User: This antibody Fv covers a largely helical surface, with charged and aromatic patches, on a DUF4174 domain-containing protein from Algoriphagus.

Target: MNWIAWIVLFVSLQWIKTTEDFIWQNRIIIYSGKGDFSSWQSEARIQDLTDRKLLYFHFKDGKLLNSNYKGKVDEKSFLNKLGLEKNSSEKWVLVGLDGGIKKAGEDIPVLYDIFKTIDAMPMRQSEIKRRD

Starting Fv: VH: EVQLQESGPSLVKPSQTLSLTCSVTGDSIRYGHWSWIRKFPGNKLEYMGYIYYRGNTYYHPSLKSRISITRDTSKNQYYLQLNSVTTEDTATYYCASPYHEVWGAGTTVTVSS VL: DIVLTQSPATLSVTPGDSVSLSCRASQSIGSNLHWYQQKSHESPRLLIKYAKTLESGIPSRFSGSGSGTDFTLSINSVETEDFGMYFCQQDKTFPLTFGGGTKLEIK

The predicted pose of the binder on its target:
């Protein structure tokens, strides 16, 4: 016996997550573009994001620029979820807890509108009523 | 169509508690954060606080020791209590929907002996 | 606390003029700035959210620009119903704060 069995430990210390690793963990919004994403980084909105289990991922030129997720991600899996179209310079998708795309757009996602979209979802309404 | 209406006394004596009600129609107060905002004489606005789903609250730090925001989801109403008022609390008080998209008409409260 | 300084305090114009109202933040707030209109004896009305996004039902003569510390509300061809007070508000960080307002009045 030896600590080489700690290869299981290395798995727990170094995770590179795909979009699928967030299924039933978080809602995610993936945005690729040059738009001003600073509204998503607001201290005053942290509770709103946490409460909705919402993680954001801002990509520019194929690279992750900013996120409220602190771990490593497989950037290709995230870009693939966007459905890389040649004629789109700016694109976003909102992925629900079940891993399905719930809404998409080509303009910068507006924070308030994304919150309203999530709050209209049956699963979100059930979360709120259960805690109520 | 969302509508908000403030109600409560127009005159409160110093050291008393100011109590206001916001009645909401057209949306459920279970969702989002529902705010109280006041405008002082001279057009200065102050964000007082909000109540969020599950009853969690945020209060402006200067008011934290004497403010309370509560709700009754069965009546679709939420409430402001401000303890130990002074003449400096004389203002028009507004309730506002999430993201301040809709405001009530406002109610003017005078704190005077 | 983040201080929002609006200028000018009063702006006198003739209907048909185009105007710009300034809001400056004491530190960067990104795009977390919103604009409200308040006419006499009315409640505030949200005009613009996140510096640039026009609220539904607001006329297209209103527009917003800026990010960081310097923000502008523009009214292209002022109409008589546009006179009143204009406030900016930030929600980048607590406490949430408002500007002191600009009064738009008829010349």
């Amino acid at each position: 016996m030896n600590w080489i069995a700690w290869i299981v430990l290395f798995v727990s210390l170094q995770w590179i997550k795909t979009t699928e690793d967030f299924i039933w963990q978080n809602r995610i919004i993936i945005y690729s573009g040059k738009g001003d994403f600073s509204s998503w980084q607001s201290e005053a909105r942290i509770q709103d994001l946490t409460d909705r289990k919402l993680l954001y991922f801002h990509f520019k030129d194929g690279k992750l620029l900013n996120s409220n997720y602190k771990g490593k991600v497989d950037e290709k899996s995230f870009l693939n979820k966007l459905g890389l179209e040649k004629n789109s310079s700016e694109k976003w998708v909102l992925v629900g807890l079940d891993g399905g795309i719930k809404k998409a757009g080509e303009d910068i996602p507006v924070l308030y509108d994304i919150f309203k979209t999530i709050d209209a979802m049956p699963m979100r309404q059930s979360e709120i009523k259960r805690r109520d | 169509e969302v509508q908000l209406q403030e109600s409560g006394p127009s005159l409160v004596k110093p050291s008393q508690t100011l109590s206001l009600t916001c009645s909401v129609t057209g949306d459920s107060i279970r969702y989002g954060h529902w705010s109280w905002i006041r405008k002082f004489p001279g057009n200065k606005l102050e964000y007082m606080g909000y109540i969020y789903y599950r009853g969690n609250t945020y209060y402006h730090p200067s008011l934290k020791s004497r403010i309370s925001i509560t709700r009754d989801t069965s009546k679709n109403q939420y409430y402001l209590q401000l303890n130990s008022v002074t003449t400096e609390d004389t203002a028009t008080y507004y309730c506002a929907s999430p993201y301040h998209e809709v405001w009530g008409a406002g109610t003017t409260v005078t704190v005077s002996s | 606390d983040i201080v929002l300084t609006q200028s000018p305090a009063t702006l006198s114009v003739t209907p048909g003029d185009s105007v710009s109202l300034s809001c400056r933040a004491s530190q960067s707030i990104g795009s977390n700035l919103h604009w409200y209109q308040q006419k006499s004896h009315e409640s505030p009305r949200l005009l613009i959210k996140y510096a640039k996004t026009l609220e539904s039902g607001i006329p297209s003569r209103f527009s917003g620009s800026g990010s960081g510390t310097d923000f502008t509300l523009s009214i292209n061809s002022v109409e008589t119903e546009d006179f009143g007070m204009y406030f900016c508000q930030q929600d980048k960080t607590f406490p949430l704060t408002f500007g002191g307002g600009t009064k738009l009045e008829i010349k």

How should I read its mutants?

Reply: Structures and outcomes alike are computed predictions about the interface, not measurements. Each mutant is compared with the template, the best design so far. Numbering is sequential along each chain. Binder residues are marked VH or VL, and the rest are the target's.

User: What about VH Y50N with VL F94A?

Reply: VH Tyr50 grazes Gln47, and VL Phe94 rests on Ala44. The pair is expected to hurt badly. No reliable pose emerges, perhaps because losing both rings removes support.

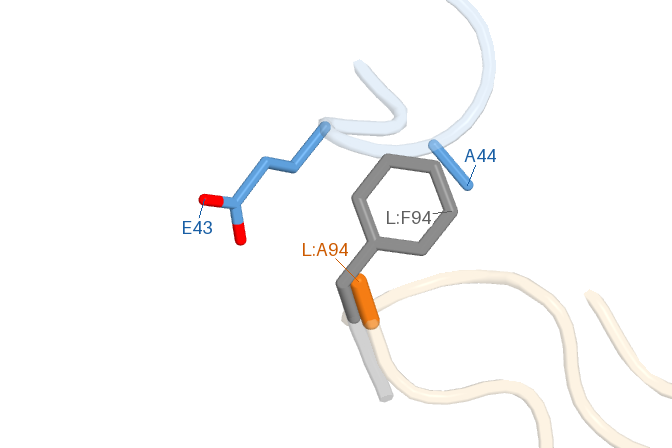
VL F94A near Glu43 and Ala44, with the old side chain gray, the new orange and target residues blue. Dashes in these pictures mark polar contacts in a single prediction; a bond that most other predictions lack is treated as absent in the text.

User: And VH H33Q with VL N32A?

Reply: VH His33 hydrogen-bonds to Arg45, and VL Asn32 contacts Ser39. These replacements are expected to help, and both enter the template. VH Gln33 bonds to Asp48, VL Ala32 brushes Ser42, and VH Tyr50 gains a bond to Gln47. Flexible glutamine may suit this polar patch, though neither replacement is tested alone.

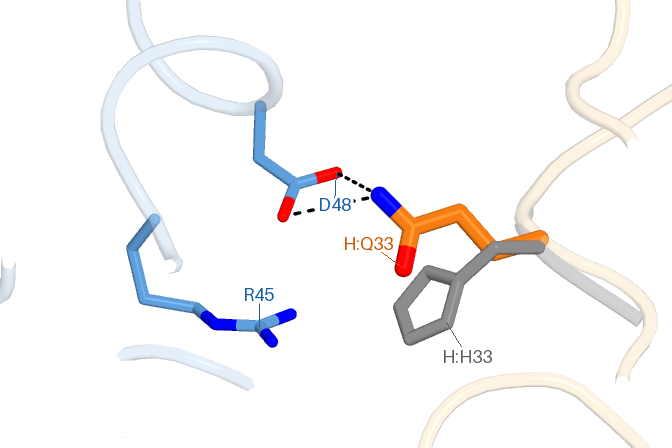
VH H33Q near Arg45 and Asp48.

User: VH Y52Q with VL S31R, T93S and F94Y?

Reply: VH Tyr52 lies against Gln47 and Asp51 and bonds to Asp48 and Arg52. VL Ser31 bonds to Ser38, VL Thr93 skims Glu43 and Ala44, and VL Phe94 meets Ala44. Expect this set to hurt. VH Gln52 keeps only faint contact, a loss that may outweigh VL Arg31 reaching Asp36 and VL Tyr94 bonding to Arg45.

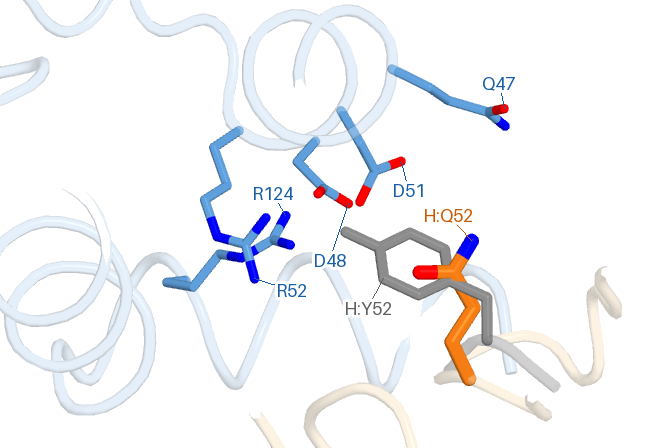
VH Y52Q near Gln47, Asp48, Asp51 and Arg52.

User: VH Q33M and Y50W?

Reply: The original side chains bond to Asp48 and Gln47, respectively. This mutant is expected to hurt. Neither newcomer retains its hydrogen bond, suggesting that greasy bulk fits poorly here.

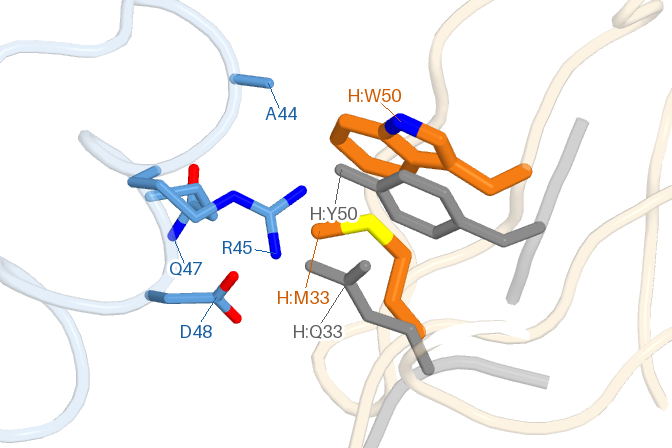
VH Q33M and Y50W near Arg45, Gln47 and Asp48.

User: VH Y99F with VL F94W?

Reply: VH Tyr99 bonds to Arg52 and presses on Tyr112, Phe115 and Lys116, while VL Phe94 touches Ala44. Little change is expected. VH Phe99 keeps the packing, so the hydroxyl seems dispensable. VL Trp94 only grazes Ala44.

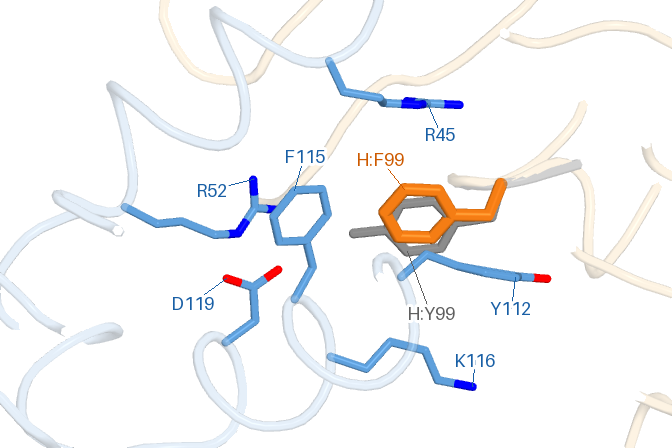
VH Y99F near Arg52, Tyr112 and Phe115.

User: VH Y31R and Y99F with VL T53N and K92I?

Reply: VH Tyr31 touches Gln125 and Ile128, and VH Tyr99 sits as just described. VL Thr53 meets Val110, and VL Lys92 lies on Ser42, bonding backbone to backbone with Glu43 and Ala44. Together these are expected to help, so all four join the template. VH Arg31 forms a salt bridge with Asp119 despite nearby Arg52, VL Ile92 adds a backbone bond to Ser42, and VH Arg30 engages Arg131. VH Phe99 and VL Asn53 keep the main packing. The added bonds may explain the gain, but no single replacement can be credited.

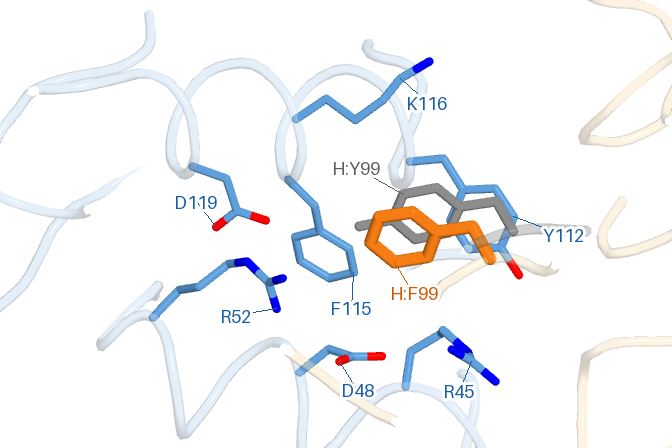
VH Y99F near Tyr112, Phe115 and Asp119.

User: VH F99Y and E101D with VL Y50N and F94Y?

Reply: VH Phe99 contacts Tyr112 and Phe115, and VH Glu101 pairs with Lys116. VL Tyr50 spans Ser39, Val110, Leu111 and Tyr112, and VL Phe94 meets Ala44. They are expected to hurt considerably. VH Asp101 preserves the salt bridge, but VL Asn50 only bonds to Ser39. Uncovering the hydrophobic patch is a likely cost.

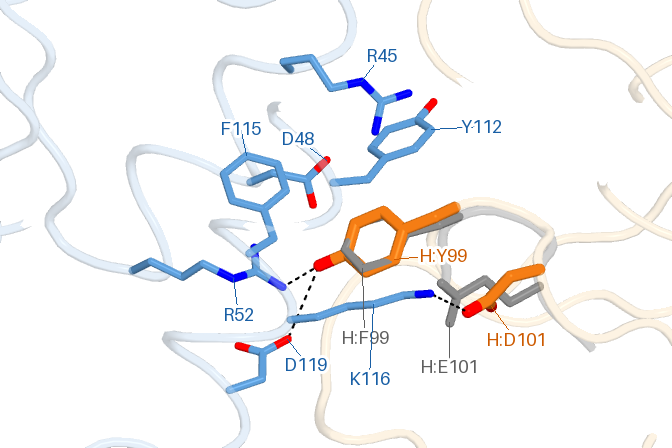
VH F99Y and E101D near Tyr112, Phe115 and Lys116.

User: VH N56S with VL Y50L, I92R and F94W?

Reply: VH Asn56 skims Gln47. VL Tyr50 covers that hydrophobic patch, VL Ile92 holds Ser42 through Ala44, and VL Phe94 touches Ala44. Here the changes are expected to hurt sharply. VL Arg92 retains the bonds to Glu43 and Ala44, but VL Leu50 reaches only Ser39, so hydrophobicity alone apparently cannot replace the ring.

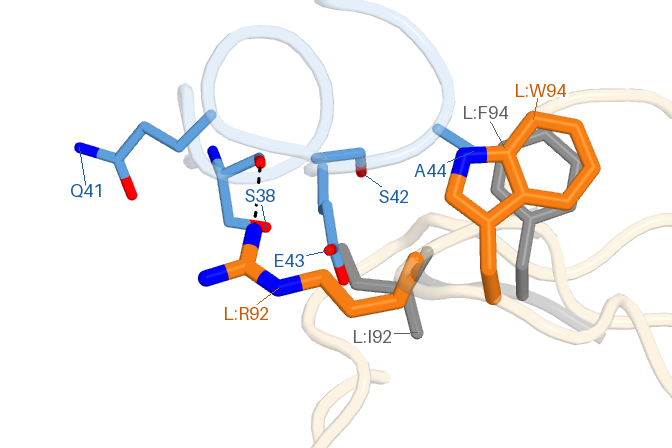
VL I92R and F94W near Ser38, Ser42, Glu43 and Ala44.

User: VH R30Y and R31H?

Reply: VH Arg30 bonds to Arg131, and VH Arg31 contacts Asp119 and Ile128. No real difference is expected, and the template stands. Both new rings settle against Ile128, perhaps offsetting the lost salt bridge.

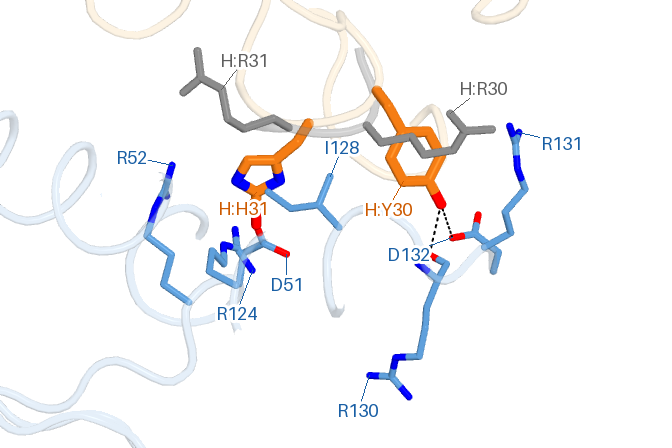
VH R30Y and R31H near Ile128, Arg130 and Arg131.

User: VL Y50F and F94K?

Reply: VL Tyr50 covers Ser39 and Val110 through Tyr112, and VL Phe94 covers Ala44. This combination is expected to hurt greatly. VL Phe50 keeps the packing, while VL Lys94 makes only glancing contact. Either the missing hydroxyl or the ring-to-charge swap could be responsible.

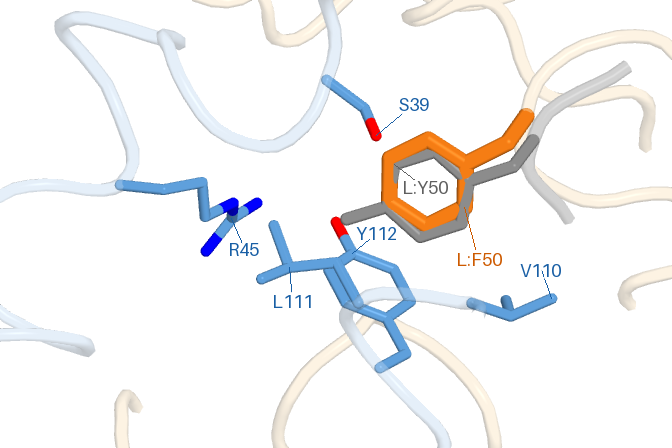
VL Y50F near Ser39, Val110, Leu111 and Tyr112.

User: VH E101Y with VL S31N, Y50F and I92L?

Reply: VH Glu101 pairs with Lys116, and VL Ser31 brushes Asp36, Ser38 and Ser39. VL Tyr50 and VL Ile92 hold their usual patches. The mutant is expected to hurt. VL Asn31 gains hydrogen bonds, and VL Phe50 and VL Leu92 preserve contacts. VH Tyr101, however, gives up the salt bridge, which may matter alongside the hydroxyl lost from VL Tyr50.

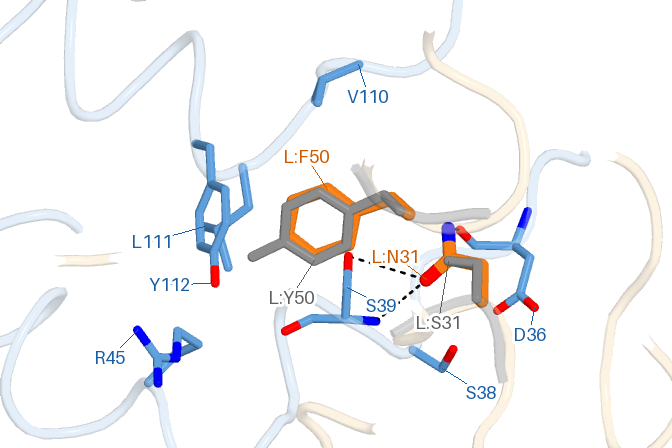
VL Y50F and S31N near Asp36, Ser38, Ser39 and Tyr112.

User: VH Y52H with VL D91N?

Reply: VH Tyr52 contacts Gln47 and Asp51. VL Asp91 pairs with Arg45 and bonds to Ser42 and Tyr112. Expect these to hurt substantially. VH His52 maintains its contacts, whereas neutral VL Asn91 loses the Ser42 bond and merely hydrogen-bonds to Arg45 and Tyr112. The missing charge is the likeliest cause.

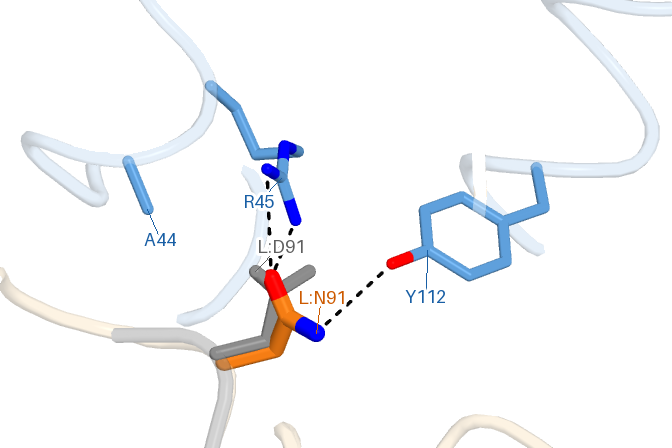
VL D91N near Ala44, Arg45 and Tyr112.

User: VH Y53L with VL F94W?

Reply: VH Tyr53 leans on Arg131, and VL Phe94 on Ala44. The expected effect is neutral. Both contacts survive and VH Leu53 adds Ile128, so these substitutes seem adequate.

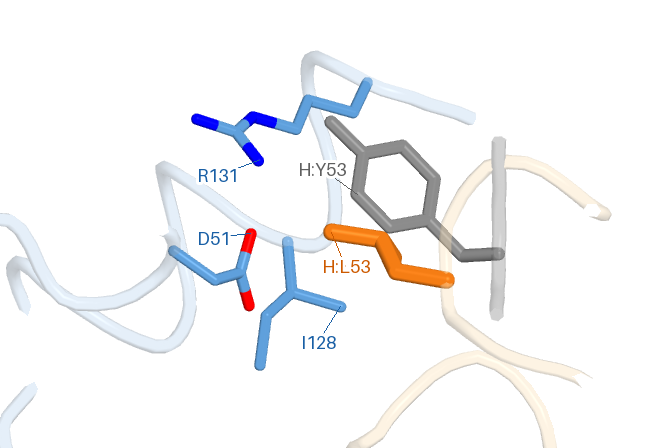
VH Y53L near Asp51, Ile128 and Arg131.

User: VH Y50F with VL G30M, I92P and F94Y?

Reply: VH Tyr50 grazes Gln47, and VL Gly30 grazes Asp36 and Ser38. VL Ile92 bonds along Ser42 through Ala44, beside VL Phe94 on Ala44. This set is expected to hurt severely. VL Met30 gains contact with Ser38, but VL Pro92 loses the backbone bonds. Proline lacks an amide hydrogen and probably distorts the loop.

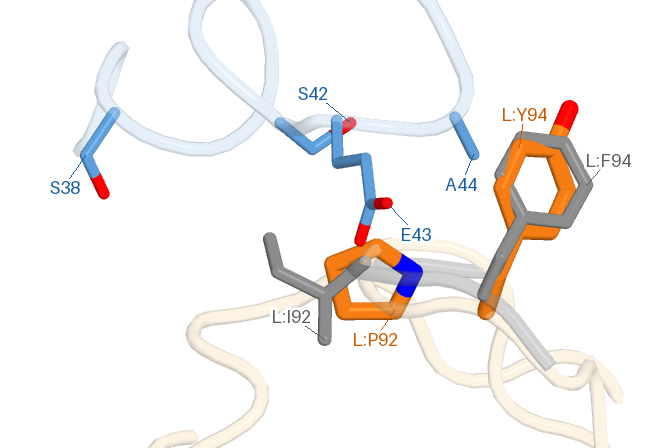
VL I92P and F94Y near Ser42, Glu43 and Ala44.

User: VH R30K, Y52M and Y53V with VL I92Y?

Reply: VH Arg30 and VH Tyr53 touch Arg131, VH Tyr52 meets Gln47 and Asp51, and VL Ile92 follows Ser42 through Ala44. The result is expected to be about even. VH Lys30 pairs with Asp132, VH Met52 lies on Gln47 and Asp48, and VH Val53 meets Ile128. VL Tyr92 keeps the bonds to Glu43 and Ala44, suggesting that its backbone matters more than its side chain.

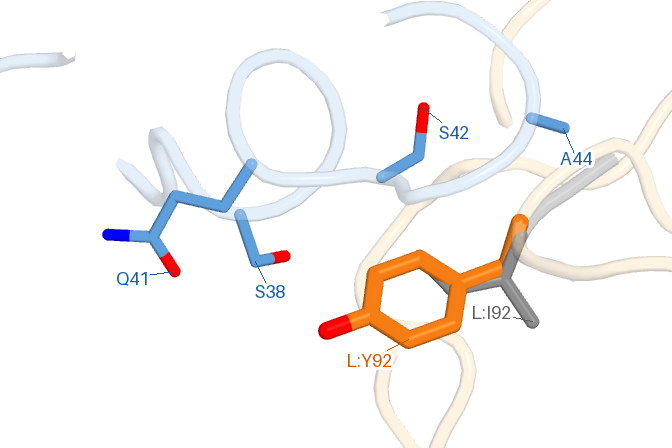
VL I92Y near Ser42 and Ala44.

User: VH F99I with VL Y50R?

Reply: Both original rings touch Tyr112, with VH Phe99 also on Phe115 and VL Tyr50 on Ser39, Val110 and Leu111. Replacing them is expected to hurt badly. The pose becomes uncertain, plausibly because the hydrophobic patch loses both aromatic partners.

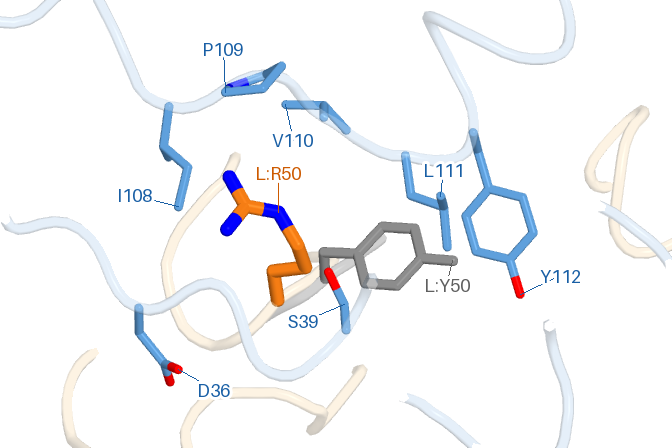
VL Y50R near Ser39, Val110, Leu111 and Tyr112.

User: VH Y53M and F99Y with VL F94T and L96I?

Reply: VH Tyr53 contacts Arg131, and VH Phe99 contacts Tyr112 and Phe115. VL Phe94 meets Ala44, and VL Leu96 skims Ala44 and Arg45. These are expected to hurt. VH Met53 shifts to Asp51 and Ile128, VH Tyr99 bonds to Arg52, and VL Thr94 adds a backbone bond to Glu43. The contacts offer no clear explanation.

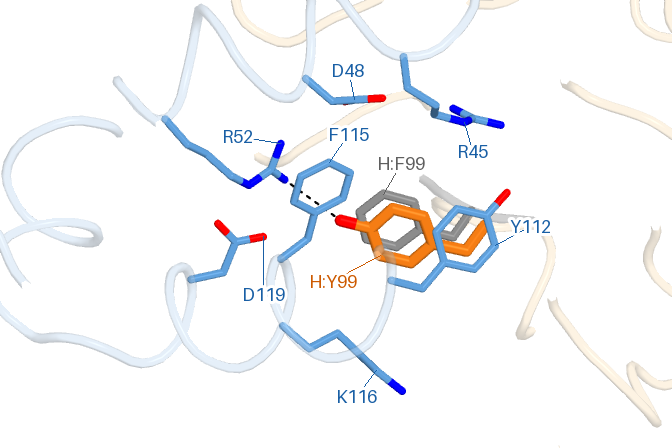
VH F99Y near Arg52, Tyr112 and Phe115.

User: Which design comes out best?

Reply: The template carrying VH Y31R, H33Q and Y99F with VL N32A, T53N and K92I. It has a confident modelled interface and is predicted to be far better than the start.

Final Fv: VH: EVQLQESGPSLVKPSQTLSLTCSVTGDSIRRGQWSWIRKFPGNKLEYMGYIYYRGNTYYHPSLKSRISITRDTSKNQYYLQLNSVTTEDTATYYCASPFHEVWGAGTTVTVSS VL: DIVLTQSPATLSVTPGDSVSLSCRASQSIGSALHWYQQKSHESPRLLIKYAKNLESGIPSRFSGSGSGTDFTLSINSVETEDFGMYFCQQDITFPLTFGGGTKLEIK

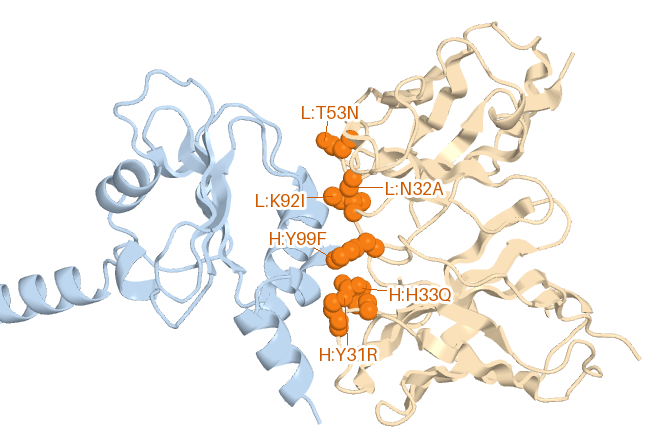
The final complex, with the target pale blue, the binder pale orange and side chains differing from the start as orange spheres.

User: What does this target want from a binder?

Reply: The predictions favor aromatic cover over Val110 through Phe115, from VL Tyr50 and phenylalanine or tyrosine at VH 99. They favor acids at VL 91 for Arg45 and VH 101 for Lys116, and a VL 92 backbone that bonds to Glu43 and Ala44. Phenylalanine or tryptophan suits VL 94 beside Ala44, and glutamine suits VH 33 near Gln47 and Asp48. VH 30, 31 and 53 are more forgiving.

Although these lessons come from combined replacements, the predictions argue against replacing VL Tyr50, neutralizing VL Asp91, placing proline at VL 92, or putting small or charged residues at VL 94.